The surface this nanobody covers on the OCT domain of the GTPase Obg from Corynebacterium melassecola combines a strand, the helices beside it and the adjoining loops. It presents a patch of hydrophobic side chains bordered by several acidic ones.

Target sequence: VVHRTKGQFQIKPDPEVQGGFIITGEKPERWILQTDFENDEAVGYLADRLSKLGIEDGLRKAGAHVGANVTIGGISFEWEP

Starting nanobody (VHH): QVQLVESGGGLVQPGGSLRLSCAASGFSISDYVLTWVRQAPGKGPEWIADIYPDGSIDRDDSTKGRFTISRDNAKNTLYLQMTSLKPEDTALYYCTARKRLSPDSSLRLTYRGPGTQVTVSS

Predicted complex (target, then binder):
């Protein structure tokens, strides 16, 4: 059973990627959409907002393995605590 | 738009050589850990080598003497020089780029190219 955080975002197993997760939610998806990934300051701001929202804590509680694929708003990330 | 595009694959005879390129656009490769990976039909992905922002290199022992990873930051391109090719090297070769979102983040931004096919056959 994969951890789900009510209200702000959800973490679900990715049906297309073994051991991967998909994160949904109005805030994290909007933040991804709004981020210019060529701009280091913008990417750093995104990282701070995702952390404060509890995304990393949620992935840890969901049991994400090192190297697990994490998709948010169509953008791929890798879990490496 | 961020892209990684591999090229340089093809059909080659055993003992031959190929140089693969991985051209990046939409971001600078200089701050990313860059990786070559290959995947043969019916097998899982096989890591070949990483090259780090500081220029250090980690390589898989099985191809260490025949495959060389390098990069040219000015051309925004990663390379894989392959020599002494064998039939077992037949695979789809693709590159990845990864960088932590920030120094303290447990998430790394990752990009992957579609790959270039290398076929080693008589």
């Amino acid at each position: 059973v994969v951890h789900r955080t009510k209200g702000q975002f959800q973490i679900k197993p990715d049906p297309e990627v073994q051991g991967g997760f998909i994160i949904t939610g109005e805030k994290p998806e909007r933040w991804i959409l709004q981020t210019d990934f060529e701009n280091d300051e913008a990417v750093g701001y995104l990282a701070d907002r995702l952390s404060k929202l509890g995304i990393e804590d949620g992935l840890r509680k969901a049991g994400a393995h090192v190297g697990a694929n994490v998709t948010i708003g169509g953008i791929s990330f890798e879990w490496e605590p | 738009q961020v892209q990684l595009v591999e090229s340089g694959g093809g059909l080659v005879q055993p003992g031959g050589s190929l140089r693969l390129s991985c051209a990046a656009s939409g971001f600078s490769i200089s701050d990313y850990v860059l990786t070559w990976v290959r995947q043969a039909p019916g097998k899982g992905p096989e890591w070949i080598a990483d090259i780090y922002p500081d220029g250090s290199i980690d390589r898989d022992d099985s191809t260490k003497g025949r495959f060389t990873i390098s990069r040219d930051n000015a051309k925004n391109t990663l390379y894989l020089q392959m020599t002494s090719l064998k039939p077992e090297d037949t695979a789809l070769y693709y590159c990845t780029a990864r960088k932590r979102l920030s120094p303290d983040s447990s998430l790394r931004l990752t990009y992957r190219g579609p790959g270039t096919q290398v076929t080693v056959s008589s």

All structures and outcomes here are computed, so they are plausible predictions that no experiment has checked. Numbering is sequential along each chain, with no antibody scheme applied.

The starting binder docks mainly through CDR3. Its S106, R108 and T110 make backbone hydrogen bonds with target E80, E78 and S76, much as one strand pairs with another. Each candidate is a single mutation of the best design so far, which we call the reference.

We begin with R98K in CDR3, where the arginine only grazes target E78. The mutation is predicted to help binding, and this candidate becomes the reference. The lysine rests against E78 and forms a salt bridge with it, while binder R108 loses its bridge to target E80. The charge is unchanged, so the likely difference is that lysine places it better.

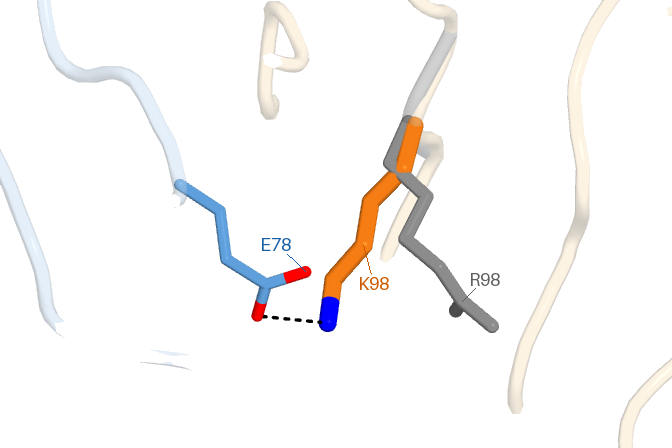
Binder mutation R98K beside target E78, with the old side chain in gray, the new one in orange and the target in blue. Only one of the repeated predictions is pictured each time, with dashes for its possible hydrogen bonds; the text counts only contacts that most of the models share.

T110V replaces a threonine that pairs with the backbone of target S76 and lies against S76 and F77. Modelled in the complex, the variant seems no different as a binder, so the reference stands. The valine trades those contacts for packing against target E78. Binder Q1 gains a backbone hydrogen bond to target E38 and R108 recovers its E80 bridge, so the gains may offset the losses.

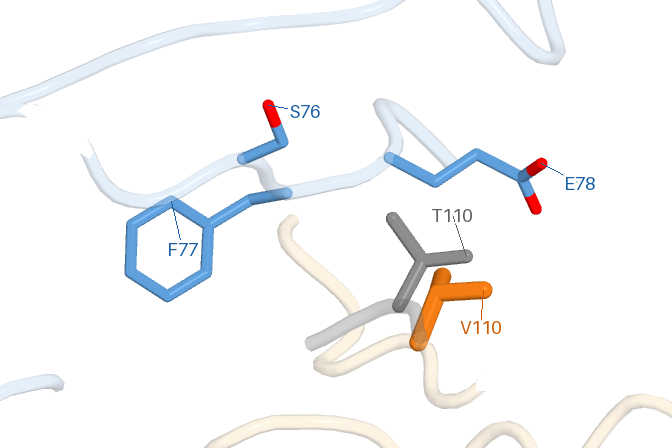
Binder mutation T110V with target S76, F77 and E78.

K99H changes a CDR3 lysine that forms a salt bridge with target D40. With it applied, predicted binding is greatly reduced. The histidine finds no stable partner, probably because it is shorter and mostly uncharged at neutral pH.

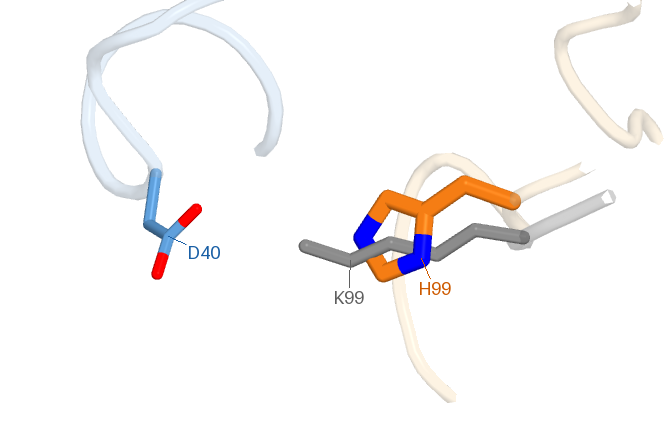
Binder mutation K99H with target D40.

K99R gives D40 an arginine in place of the same lysine. In the model this neither helps nor hurts binding, and lysine stays. The salt bridge survives, which suggests that either long, positive side chain will serve.

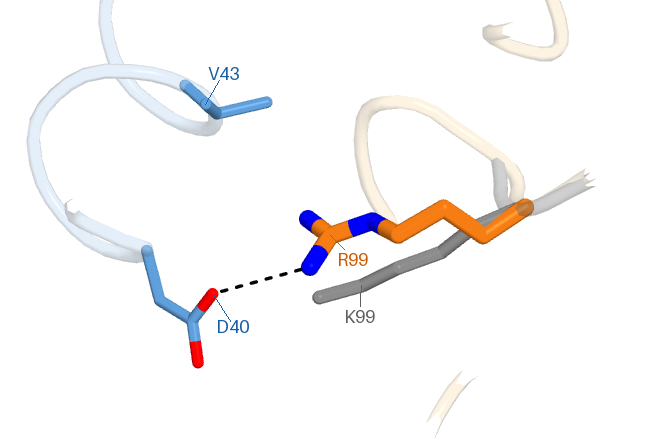
Binder mutation K99R with target D40 and V43.

Further along CDR3, L107T alters a leucine nestled against target V70, F77 and W79. The modelled variant appears to be a far weaker binder. It has no reliable docked position, so we cannot read new contacts, but threonine is plausibly too small and polar for that hydrophobic site.

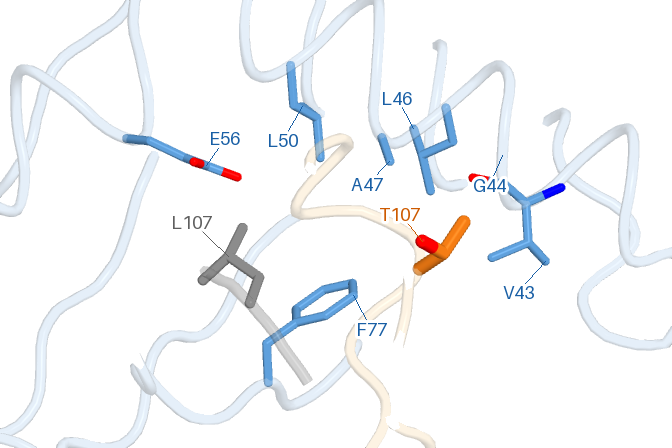
The L107T variant laid onto the reference pose, with target residues including A47, L50, E56 and F77.

L101Y changes the CDR3 leucine that sits against target V43, A47 and F77. With tyrosine there, binding is expected to fall sharply. The model cannot place this binder with confidence either. A rigid ring with a polar tip may simply not fit where the leucine does.

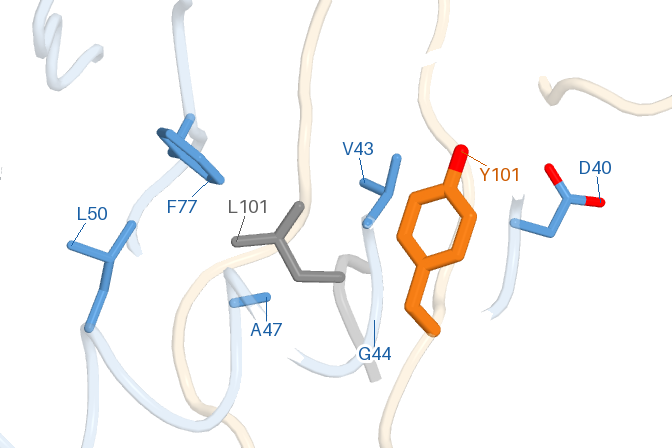
Binder mutation L101Y among target residues including V43, G44, A47 and F77.

L101S puts a small polar residue in place of that leucine on V43, A47 and F77. It is predicted to hurt binding badly. The serine merely brushes target E80, and binder R100 loses its hold on that glutamate, although R108 regains a bridge to it. Losing the hydrophobic packing is the likely cost.

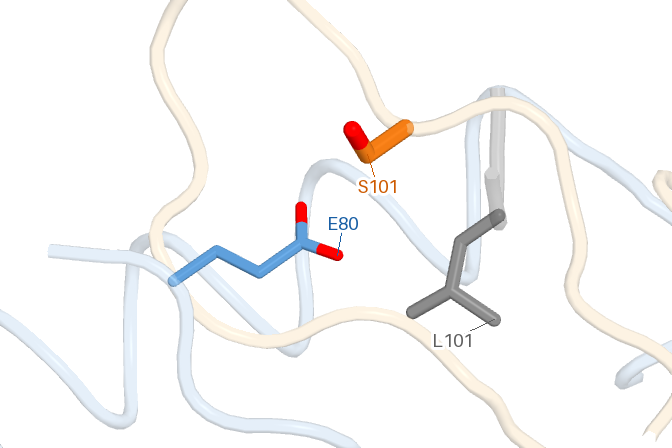
Binder mutation L101S with target E80, the reference binder laid onto the variant's pose.

S106R replaces a serine that lies against target W79 and P81 and uses its backbone to hydrogen-bond with E56 and E80. In the modelled complex, the variant binds about as well as the reference and is not kept. Those contacts persist, and the arginine adds a salt bridge to E56 but also comes close to target R60. Attraction and repulsion may roughly cancel.

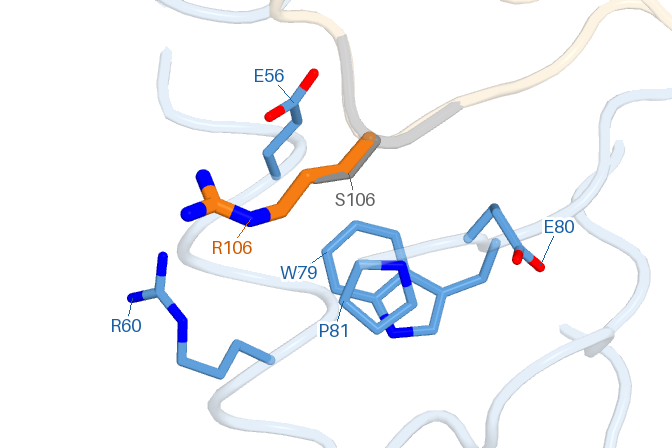
Binder mutation S106R with target E56, R60, W79, E80 and P81.

T110Y swaps the threonine on target S76 and F77 for an aromatic residue. With this mutation, predicted binding is maintained, and the reference is unchanged. The tyrosine makes only glancing contact with target S76 and E78, while binder Q1 again reaches target E38. The threonine's contacts appear to be dispensable.

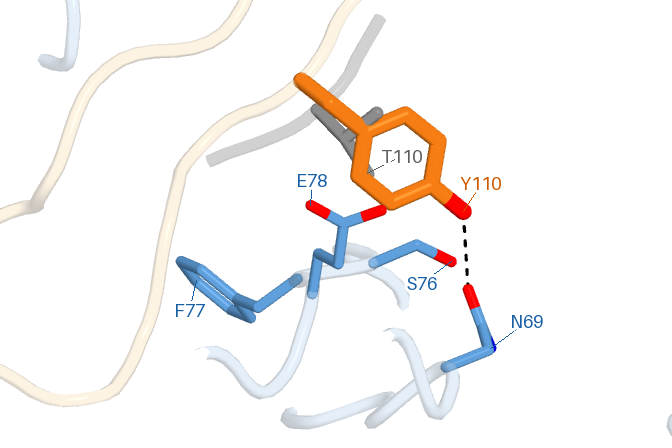
Binder mutation T110Y with target N69, S76, F77 and E78.

L101D brings a negative charge to the leucine's place against target V43, A47 and F77. The computed effect is a large loss of binding. Aspartate holds no lasting contact, and binder R100 lets go of target E80. New contacts elsewhere, including binder Q39 with target Q18 and binder S105 with target A47, suggest a shifted pose, perhaps because burying a carboxylate there would be costly.

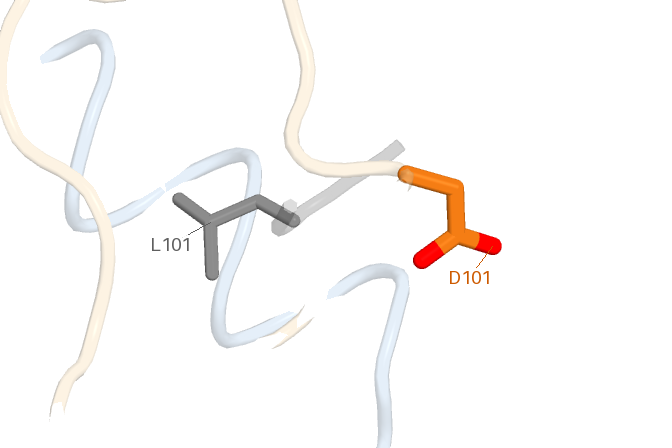
Binder mutation L101D, with the reference binder laid onto the variant's pose.

L107N exchanges the leucine on target V70, F77 and W79 for an amide of similar size. Modelled with the target, it looks a much weaker binder. No dependable pose emerges, but the result suggests that size alone is insufficient and the side chain must be nonpolar.

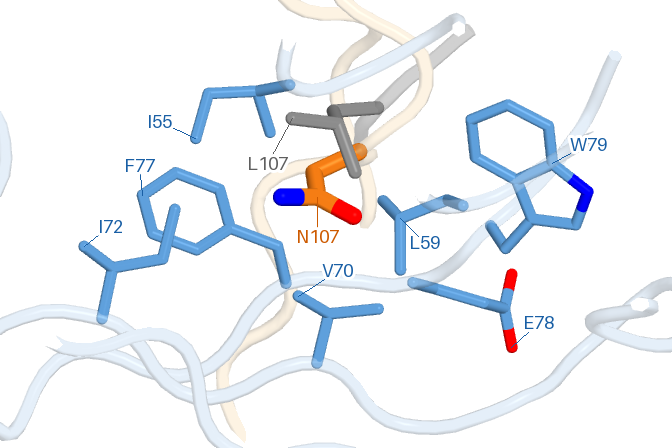
The L107N variant laid onto the reference pose, with target residues including L59, V70, F77 and W79.

L107K offers the same three target residues a long chain with a charged tip. With it in place, expected binding drops steeply. The pose is again uncertain. Although the target has acidic residues nearby, this position probably points into hydrophobic surroundings that cannot compensate for a buried charge.

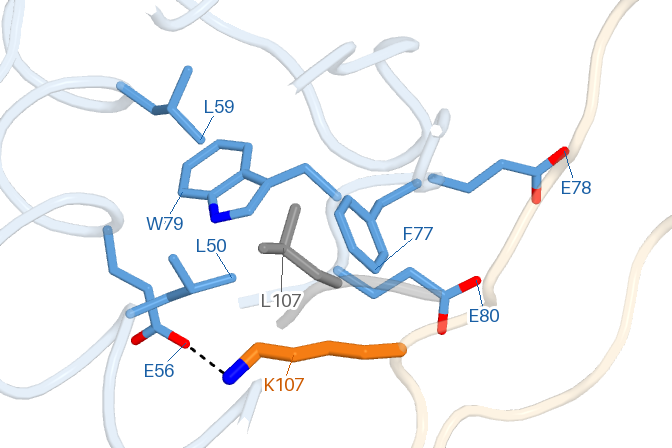
Binder mutation L107K among target residues including L50, E56, L59, F77 and W79.

In CDR1, D31K reverses the charge of an aspartate lying close to target D40. The mutation is predicted to help binding and joins R98K in the reference. The lysine forms a salt bridge with D40, and binder F27, S28 and Y32 all engage target E38, while binder T110 stops packing against target S76 and F77. Turning repulsion into attraction probably lets CDR1 settle onto this acidic edge.

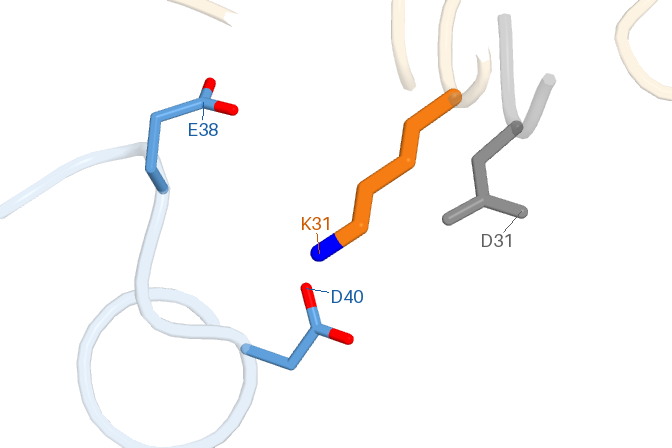
Binder mutation D31K with target E38 and D40.

Back in CDR3, R108V replaces an arginine that lies across target E78 and E80, with a salt bridge and a backbone hydrogen bond to E78. The modelled variant seems a stronger binder and becomes the reference. Valine keeps the backbone bond and the contact with E80, but the salt bridge goes, as does the packing of binder R100 against E80. These contacts do not explain the gain, though valine's preference for an extended backbone might steady the strand pairing.

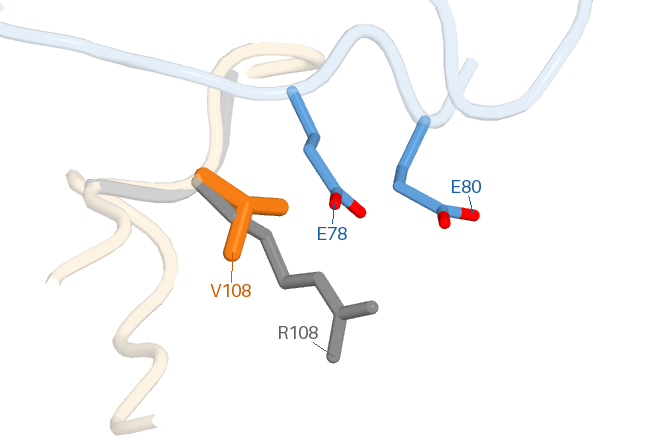
Binder mutation R108V with target E78 and E80.

Y32N changes the CDR1 tyrosine that now leans on target E38 and hydrogen-bonds to it. With asparagine there, predicted binding is reduced. The new residue makes no consistent contact, presumably because it lacks the reach of the ring.

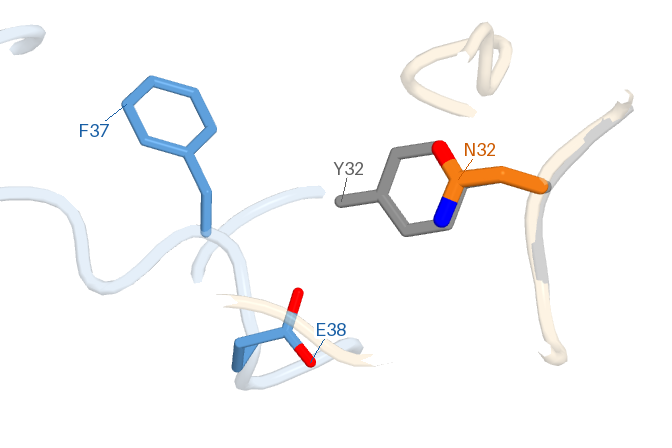
Binder mutation Y32N with target F37 and E38.

T110V returns on the current reference, where the threonine contributes just its backbone bond to target S76. It is computed neither to help nor to hurt, so threonine stays. Valine keeps that bond this time and also touches target F77 and E78, so side-chain packing here seems to count for little.

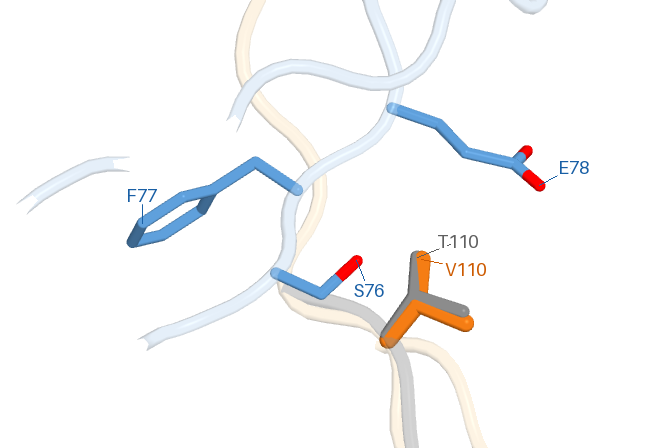
Binder mutation T110V on the current reference, with target S76, F77 and E78.

K98V replaces the lysine that rests against target E78 and forms a salt bridge with it. In the model, the variant appears to be a weaker binder. Valine has no stable contact with the target, and although binder T110 now touches E78, that apparently does not make up for the lost charge pair.

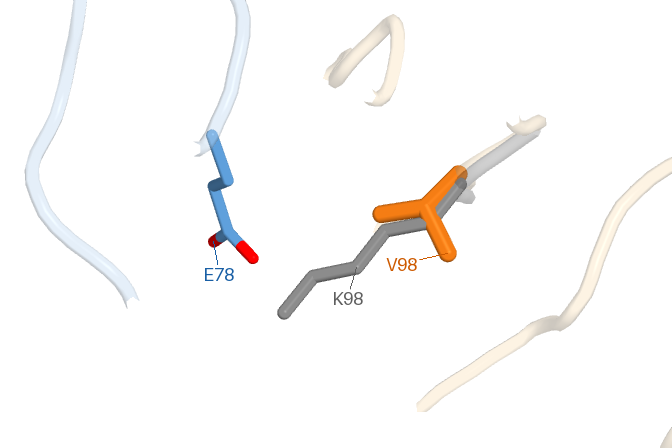
Binder mutation K98V with target E78.

L109Y enlarges the CDR3 leucine that lies against target F37 and F77. With this mutation, binding is expected to be far weaker. The tyrosine still touches both rings and adds a hydrogen bond to the F37 backbone, while binder K99 loses its own bond to that backbone. The contacts hardly account for so large a loss, though crowding by the bigger ring is possible.

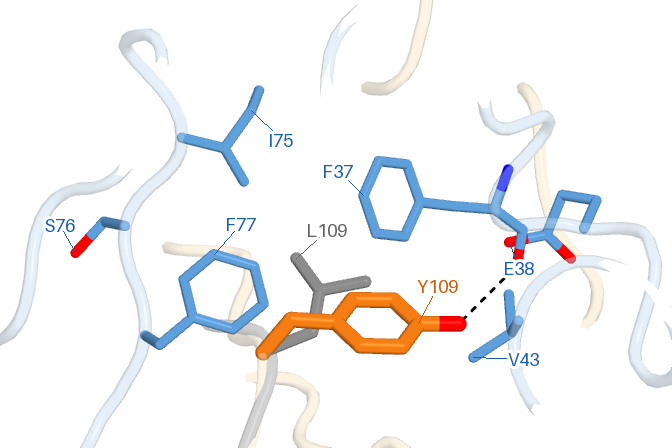
Binder mutation L109Y among target residues including F37, V43, I75 and F77.

The best design of the series carries D31K, R98K and R108V, and it is predicted to bind far better than the start, with a confidently modelled interface.

Final nanobody: QVQLVESGGGLVQPGGSLRLSCAASGFSISKYVLTWVRQAPGKGPEWIADIYPDGSIDRDDSTKGRFTISRDNAKNTLYLQMTSLKPEDTALYYCTAKKRLSPDSSLVLTYRGPGTQVTVSS

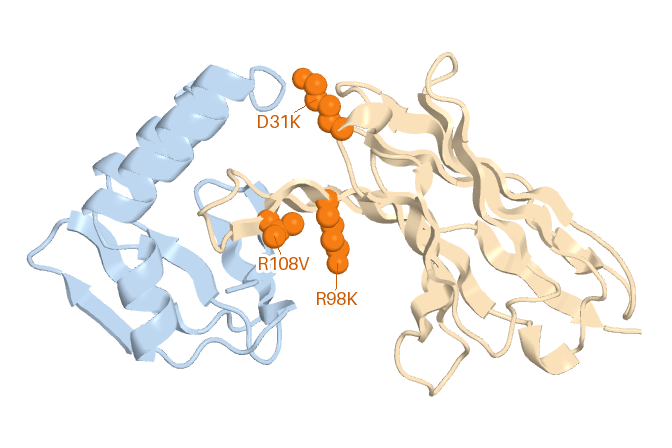
The whole final complex, with the target in pale blue, the binder in pale orange and the side chains that differ from the start as orange spheres.

For this target, the predictions favor a CDR3 that pairs its backbone with target S76, E78 and E80 and sets leucines into the hydrophobic patch. Binder L101 covers target V43, A47 and F77, binder L107 covers V70, F77 and W79, and binder L109 covers F37 and F77. The strongly disfavored choices are polar or charged residues at 101 and 107, and tyrosine at 101 or 109.

Around that core, the predictions favor long, positive side chains facing the acidic border. On the binder, that means lysine rather than aspartate at 31 opposite target D40, lysine at 98 opposite target E78, and lysine or arginine rather than histidine at 99, near target F37 and D40. Tyrosine at binder position 32 supplies the reach to target E38 that asparagine lacks.

Positive charge is not favored everywhere, however. Where the binder pairs through its backbone, 106 accepts serine or arginine, 110 accepts threonine, valine or tyrosine, and 108 is predicted to do better with valine than with a salt-bridging arginine.